# Mutating a nanobody against a phage head closure protein

Target, a phage head closure protein from Variovorax (possibly a single domain of it): MRAGALRRRVTLQSRSTDRDAYGQQSNVWTDYMTEVPADVQSLTGRALEVAQSVYSEVSHLIVVRYSDLLSDPAKVATLRAVYVNGGTTRYFNIGAAINVDEFNREINLYASEGLNRG

Starting nanobody, numbered sequentially along the chain: QVQLVESGGGLVQPGGSLRLSCAASGFTSGGLLMGWFRQDPGKEREFVAALELVFESTAYADSVKGRFTISRDNAKNTLYLQMNNPKPEDTAVYYCARTRGSGGTYRPSNYGYWGQGTQVTVSS

None of these binders was made or assayed, so every structure and effect on binding is a prediction.

## 1. Serine 102 to arginine

Mutating serine 102 to arginine in the binder's CDR3 gave a predicted loss in binding against the starting design. The serine had nestled against the target's Pro73 and Ala97, hydrogen bonding to their backbones. Arginine reached Ala77 instead, and the binder's Gly103 and Thr105 lost their main-chain hydrogen bonds to the target strand carrying Ala97 and Asn99. The long side chain probably pushed the loop off that strand.

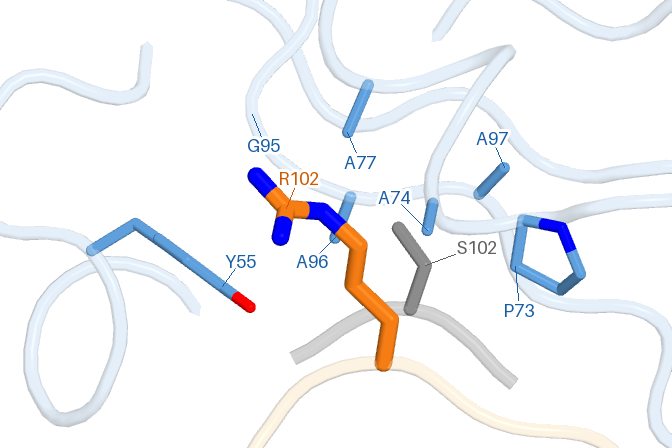
Serine 102 to arginine near Pro73, Ala77 and Ala97, with the old side chain gray, the new one orange and target residues blue. Here and below, any dashes link polar atoms that lie close in one sampled model; the text counts only contacts that most of the models share.

## 2. Threonine 28 to glutamate

For threonine 28 to glutamate in CDR1, the predicted effect on binding was favorable, and this variant became the running best. Both side chains only grazed the target's Ser53 and Val54, while the binder's Ser102 lost its hydrogen bond to the target's Pro73. The contacts did not explain the gain.

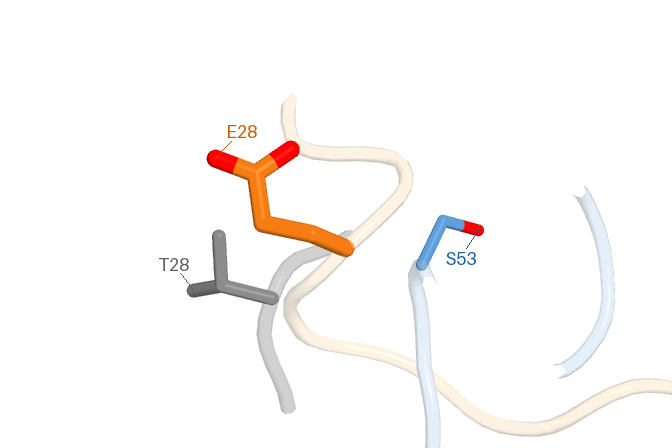
Threonine 28 to glutamate, beside the target's Ser53.

## 3. Glutamate 52 to aspartate

Changing glutamate 52 to aspartate in CDR2 badly hurt predicted binding, and the complex could no longer be modelled reliably. The glutamate had lain against the target's Val100 and Tyr110, hydrogen bonding to the tyrosine. Aspartate keeps the charge but is a methylene shorter, so it may have been unable to reach that partner.

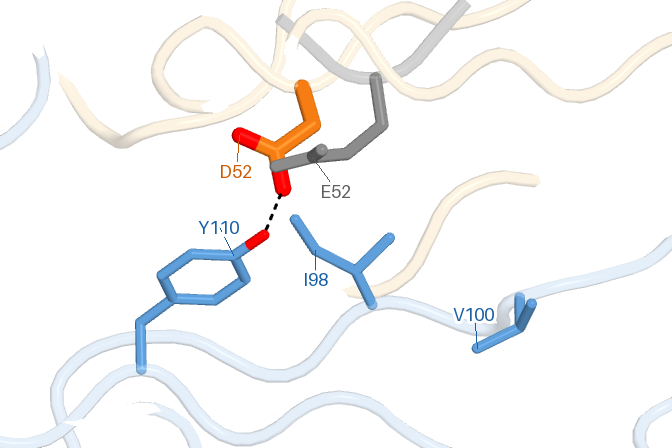
Glutamate 52 to aspartate, with the target's Ile98, Val100 and Tyr110.

## 4. Leucine 33 to valine

Introducing leucine 33 to valine in CDR1 brought no real shift in predicted binding, so leucine stayed. Either side chain made hydrophobic contact with the target's Ile98. Elsewhere, the binder's Ala59 met the target's Val100 and Asp101, and the binder's Asp62 no longer sat near the like charge of the target's Glu102. The binder's Thr105, however, lost its main-chain bond to the target's Asn99, so these changes may have cancelled.

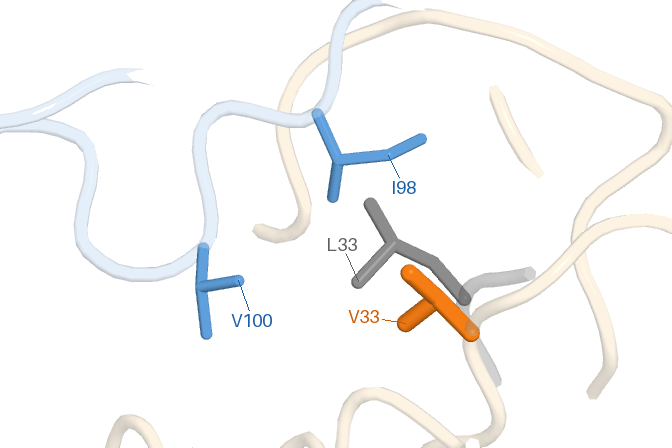
Leucine 33 to valine, next to the target's Ile98 and Val100.

## 5. Phenylalanine 55 to glycine

The predicted outcome for phenylalanine 55 to glycine in CDR2 was a large loss against the running best. The ring had covered a hydrophobic patch formed by the target's Leu43, Ala47 and Leu61, whereas glycine only brushed the target's Tyr110. The binder's Glu52 and Val54 picked up contacts, including a hydrogen bond from Glu52 to the target's Asn108, but these apparently could not replace the buried ring.

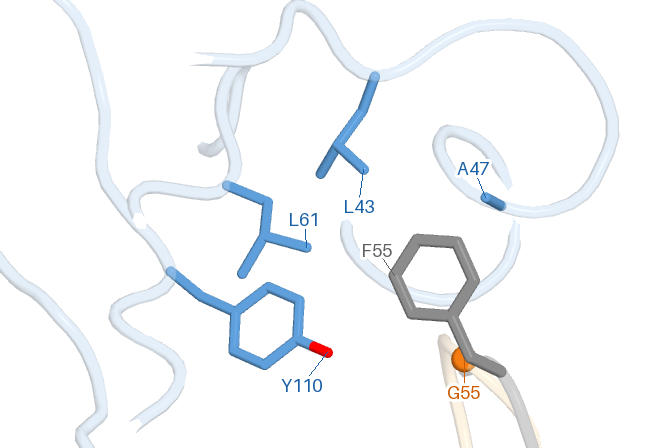
Phenylalanine 55 to glycine, with the target's Leu43, Ala47, Leu61 and Tyr110.

## 6. Valine 54 to phenylalanine, arginine 98 to histidine, tyrosine 106 to arginine

Together, valine 54 to phenylalanine in CDR2, with arginine 98 to histidine and tyrosine 106 to arginine in CDR3, had a strongly unfavorable predicted effect, leaving no trustworthy model of the complex. The valine had fitted among the target's Ala47, Ala51 and Tyr110, the arginine had skimmed the target's Val54, and the tyrosine had engaged the target's Asp101 and Glu102. A phenyl ring may have crowded the valine's site, but no mutation could be blamed individually.

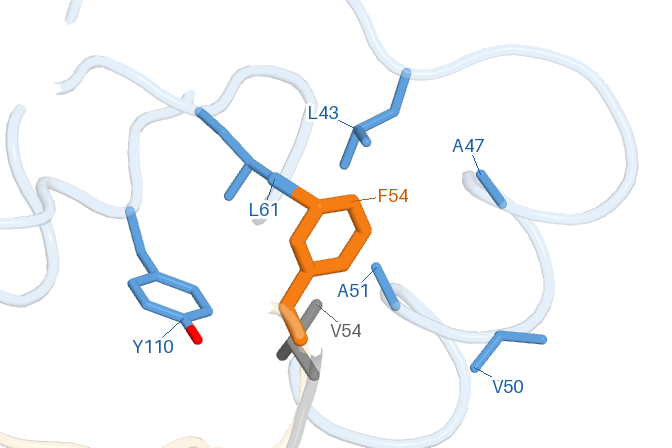
Valine 54 to phenylalanine, among the target's Ala47, Val50, Ala51 and Tyr110.

## 7. Serine 102 to methionine

The change from serine 102 to methionine hurt predicted binding severely. Methionine spread over the target's Pro73, Ala77, Gly95 and Ala96 but gave up the serine's hydrogen bond to Ala97. The binder's Gly103 also lost its main-chain bond to the target's Asn99, although the binder's Thr105 gained a bond to that residue. Extra hydrophobic contact seemed a poor trade for a loop seated closely on the strand.

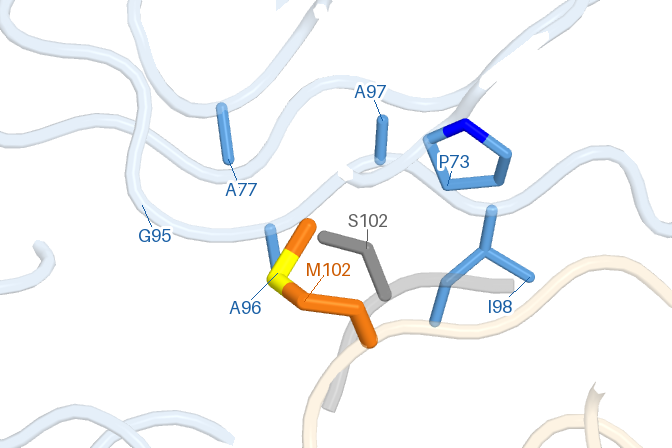
Serine 102 to methionine, with the target's Pro73, Ala77, Gly95, Ala96 and Ala97.

## 8. Leucine 53 to isoleucine

Introducing leucine 53 to isoleucine in CDR2 left predicted binding about where it was, and the mutation was not kept. Isoleucine rested against the target's helical Val50, which leucine had scarcely reached. The position probably lay too near the rim for that contact to matter.

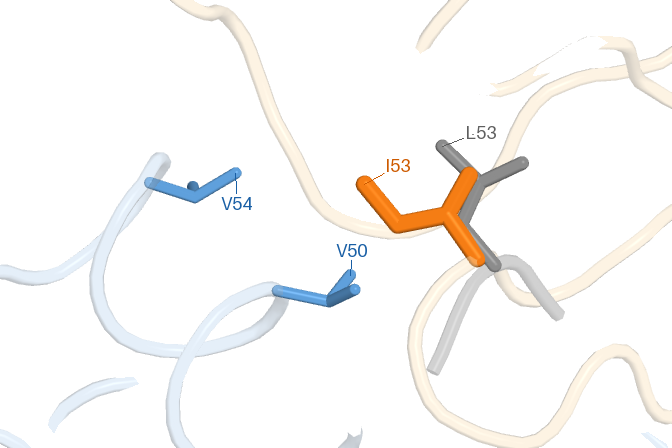
Leucine 53 to isoleucine, near the target's Val50 and Val54.

## 9. Glycine 30 to aspartate, serine 102 to arginine, glycine 103 to proline

Combining glycine 30 to aspartate in CDR1 with serine 102 to arginine and glycine 103 to proline in CDR3 produced a large predicted loss, with the binder's placement uncertain. Gly30 had only a glancing contact with the target's Val54, but Gly103 had paired its backbone with the target's Ala97 and Asn99. Proline lacks the amide hydrogen for such pairing, and the arginine had already been unfavorable alone, so both were plausible contributors.

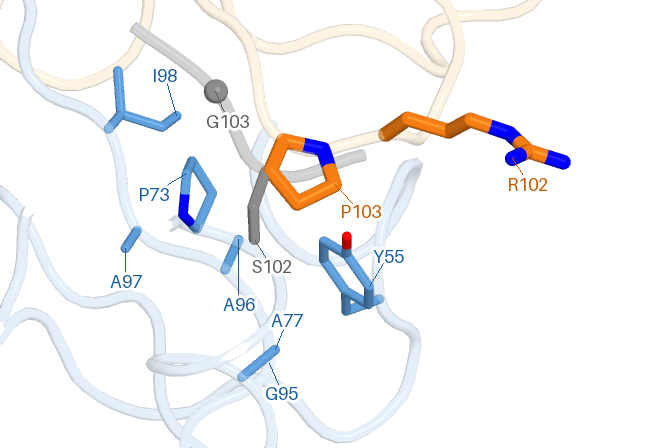
Glycine 103 to proline and serine 102 to arginine, near the target's Pro73, Ala97 and Ile98.

## 10. Glutamate 52 to glutamine

For glutamate 52 to glutamine, the predicted effect on binding was strongly unfavorable, and no dependable binding mode emerged. Glutamine has the length to lie along the target's Val100 and reach Tyr110, but its neutral amide is a weaker hydrogen-bond acceptor than a carboxylate. Taken with the aspartate result, this suggested that the site needed both reach and charge.

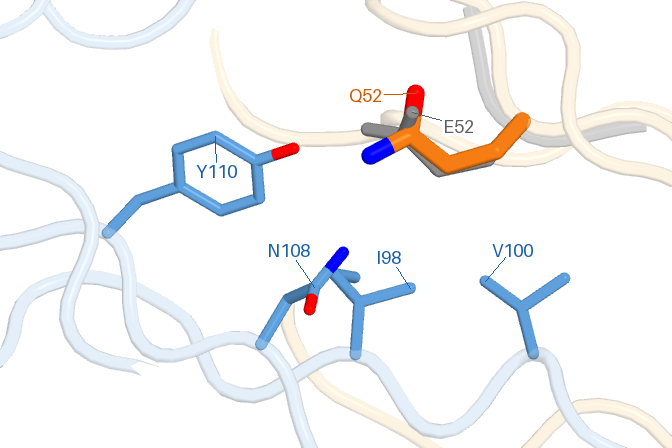
Glutamate 52 to glutamine, laid onto the earlier design's pose, with the target's Val100, Asn108 and Tyr110.

## 11. Phenylalanine 27 to valine, glycine 103 to alanine, glycine 104 to lysine

Changing phenylalanine 27 to valine in CDR1, along with glycine 103 to alanine and glycine 104 to lysine in CDR3, greatly hurt predicted binding and left the complex poorly defined. Phe27 had leaned on the target's Ser53. Gly103 had bonded to the target strand, with Gly104 just brushing the target's Pro73 and Asn99. Side chains may have obstructed this close approach, though the CDR1 mutation could also have contributed.

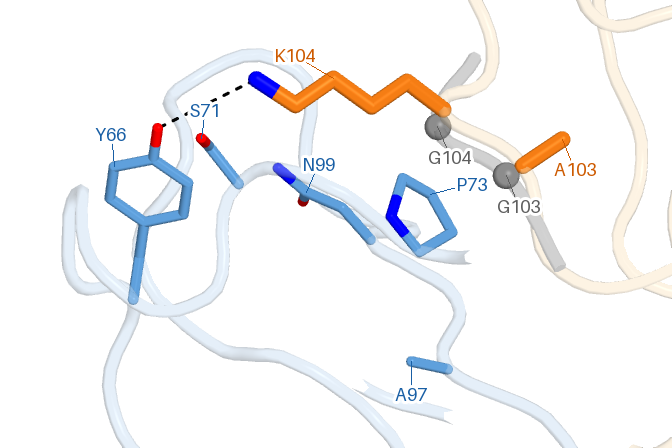
Glycine 103 to alanine and glycine 104 to lysine, near the target's Pro73, Ala97 and Asn99.

## 12. Serine 102 to phenylalanine

Introducing serine 102 to phenylalanine brought a steep decline in predicted binding, with no convincing docked arrangement. The ring could not reproduce the serine's hydrogen bonding and was probably too large for the space between the target's Pro73 and Ala97. Charged, aliphatic and aromatic replacements had now all fared worse, pointing to bulk as the shared problem.

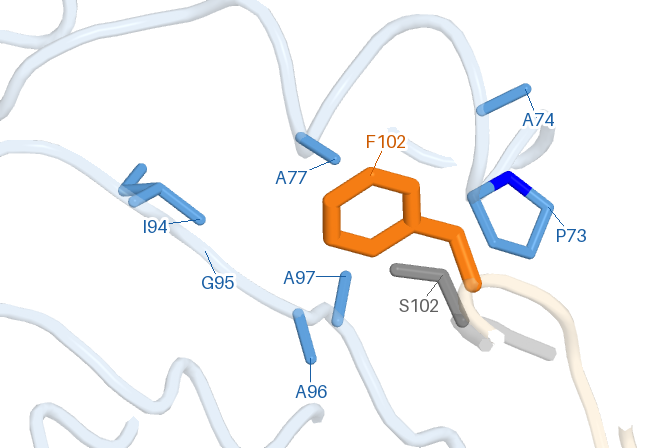
Serine 102 to phenylalanine, laid onto the earlier design's pose, near the target's Pro73, Ala77 and Ala97.

## 13. Valine 54 to leucine, glycine 103 to serine, threonine 105 to serine

The predicted outcome for valine 54 to leucine, glycine 103 to serine and threonine 105 to serine was a large loss, and the binder could not be placed with confidence. The valine had sat against the target's Ala47, Ala51 and Tyr110, while the glycine and threonine had held CDR3 to the target strand. Added bulk at 54 or 103 may have been responsible, but this variant could not separate the mutations.

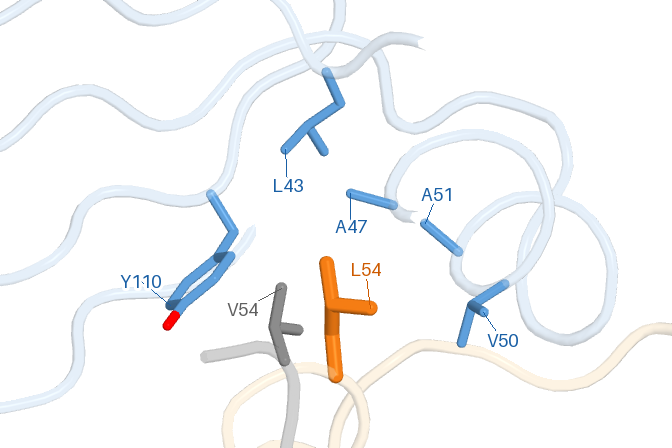
Valine 54 to leucine, with the target's Ala47, Val50, Ala51 and Tyr110.

## 14. Threonine 105 to serine

On its own, threonine 105 to serine had a favorable predicted effect and became the running best. Serine kept the main-chain bond to the target's Asn99 and the contact with Val100, and restored hydrogen bonds to Val100 and Glu102 seen in the starting design. The binder's Leu33 and Ala59 also met the target's Val100, and the binder's Asp62 no longer lay near the target's Glu102. Dropping a methyl group may have let the loop settle better, which made the other mutations the likelier culprits in variant 13.

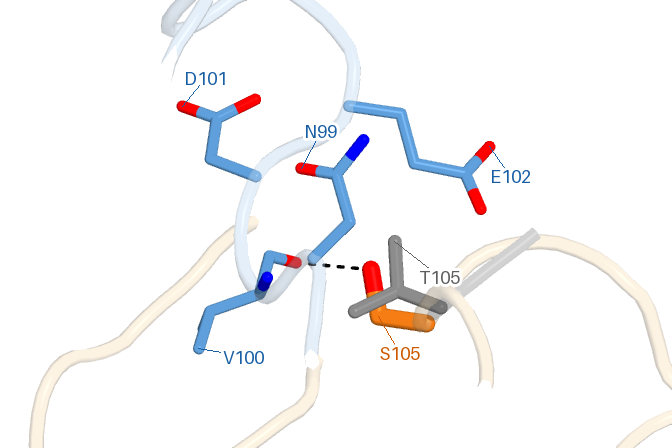
Threonine 105 to serine, alongside the target's Asn99, Val100, Asp101 and Glu102.

## 15. Glycine 31 to aspartate, glycine 103 to leucine, glycine 104 to asparagine

Changing glycine 31 to aspartate in CDR1, with glycine 103 to leucine and glycine 104 to asparagine in CDR3, sharply hurt predicted binding and gave no credible complex. Gly31 had lightly touched the target's Tyr55, while Gly103 paired with the target strand and Gly104 lay at the edge of the interface. Every variant replacing Gly103 had lost heavily, suggesting a need for glycine's small size or flexibility, although it was never mutated alone.

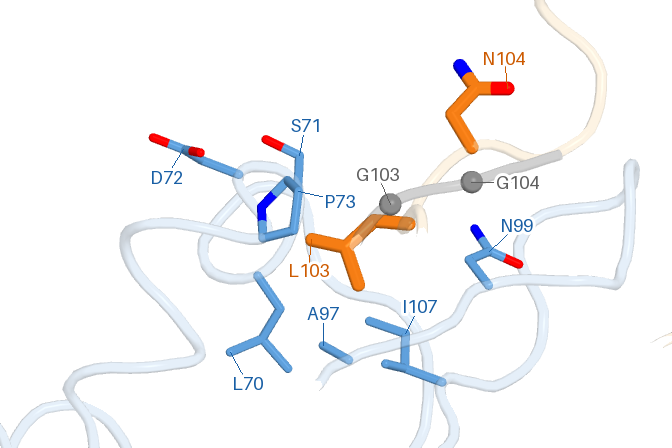
Glycine 103 to leucine and glycine 104 to asparagine, near the target's Pro73, Ala97 and Asn99.

## 16. Serine 102 to methionine

Introducing serine 102 to methionine, this time alongside Ser105, caused a large decline in predicted binding. Methionine touched the target's Ala77 and Ala96, losing the serine's contact with Pro73 and its hydrogen bond to Ala97. The smaller residue at 105 had apparently made no extra room here.

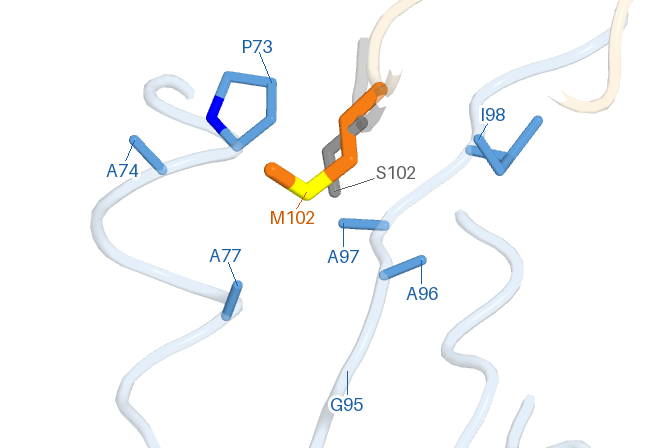
Serine 102 to methionine, with the target's Pro73, Ala77, Ala96 and Ala97.

## 17. Threonine 99 to alanine, tyrosine 106 to leucine, asparagine 110 to aspartate

For threonine 99 to alanine, tyrosine 106 to leucine and asparagine 110 to aspartate, all in CDR3, the predicted outcome was a gain, and all were carried forward. Position 99 made no lasting target contact in either form. Tyr106 had hydrogen bonded to the target's Asp101 and lain against Glu102 and Phe103, whereas leucine sat on Val100 and Glu102. Asp110 reached the target's Pro73, which the asparagine had not.

Elsewhere, the binder's Glu56 regained a salt bridge to the target's Arg46, the binder's Leu32 traded the target's Ile98 for Ala51, and the binder's Ser102 left Pro73. The interface seemed to have resettled broadly, and no single mutation could be credited.

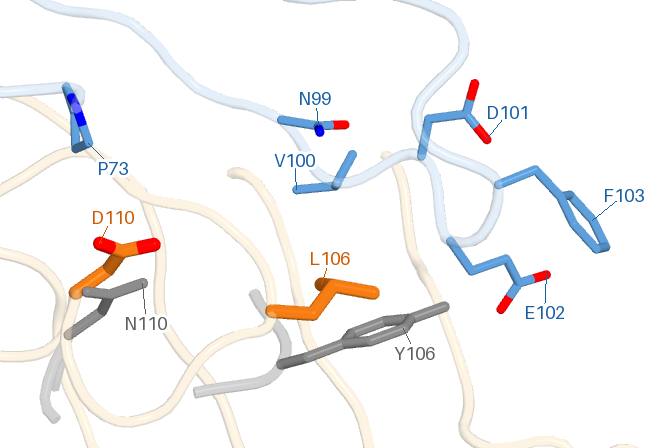
Tyrosine 106 to leucine and asparagine 110 to aspartate, with the target's Pro73, Val100, Glu102 and Phe103.

## 18. Phenylalanine 55 to tyrosine

The predicted effect of phenylalanine 55 to tyrosine was essentially null, so phenylalanine stayed. Tyrosine still covered the target's Leu43 and Ala47 but lost Leu61 and Tyr110, and the binder's Glu56 lost its salt bridge to the target's Arg46. Set against the glycine result, this suggested that keeping a ring on the patch mattered more than its exact fit.

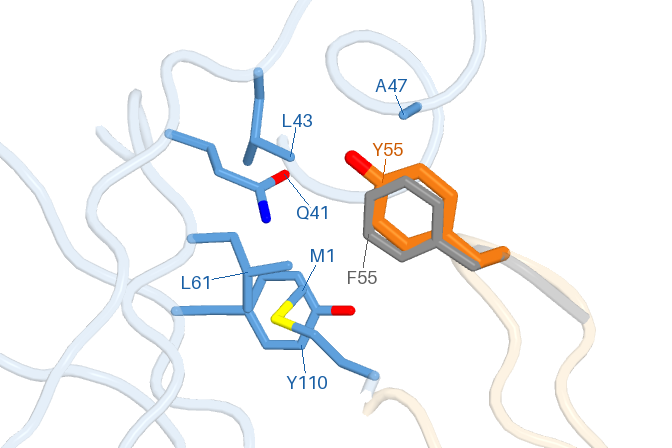
Phenylalanine 55 to tyrosine, with the target's Leu43, Ala47, Leu61 and Tyr110.

## The final design and what the target wants

Variant 17 was the best overall, with a confidently modelled interface and far better predicted binding than the start. It carried threonine 28 to glutamate, threonine 99 to alanine, threonine 105 to serine, tyrosine 106 to leucine and asparagine 110 to aspartate.

Final nanobody: QVQLVESGGGLVQPGGSLRLSCAASGFESGGLLMGWFRQDPGKEREFVAALELVFESTAYADSVKGRFTISRDNAKNTLYLQMNNPKPEDTAVYYCARARGSGGSLRPSDYGYWGQGTQVTVSS

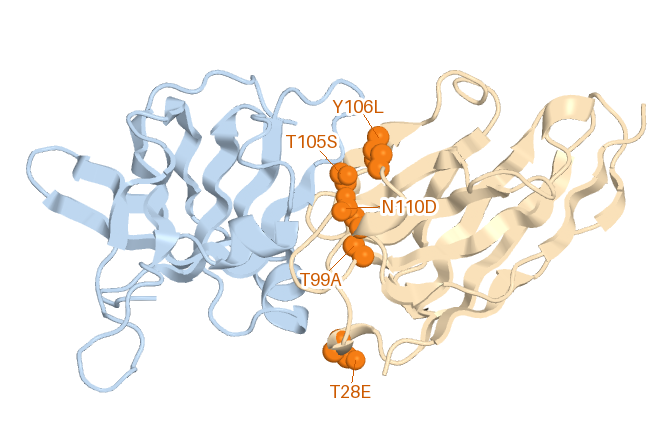
The final complex, with the target pale blue, the binder pale orange and side chains that differ from the start as orange spheres.

The predictions favored a hydrophobic grip by CDR2, with an aromatic ring at binder position 55 over the target's Leu43 and Ala47, and valine at 54 against the target's Ala47, Ala51 and Tyr110. Binder position 52 called for glutamate, hydrogen bonded to the target's Tyr110. In CDR1, Leu32 rested on the target's Ala51, Val54, Tyr55 and Tyr110, and either leucine or valine at 33 could cover the target's Ile98.

In CDR3, the predictions favored small residues that let the backbone pair with the target's Ala97 to Asn99 strand: serine at 102 and 105 and, less certainly, glycine at 103 and 104. In the final model, Ser102 and Gly104 made that pairing. Salt bridges from the binder's Glu56 to the target's Arg46 and from the binder's Lys65 to the target's Glu102 were also present, though neither was tested directly.

The predictions argued against bulk at binder position 102, a shortened or neutral side chain at 52, and removing the ring at 55. Replacing the CDR3 glycines or enlarging the binder's Val54 also looked risky, though that evidence came only from combined mutations.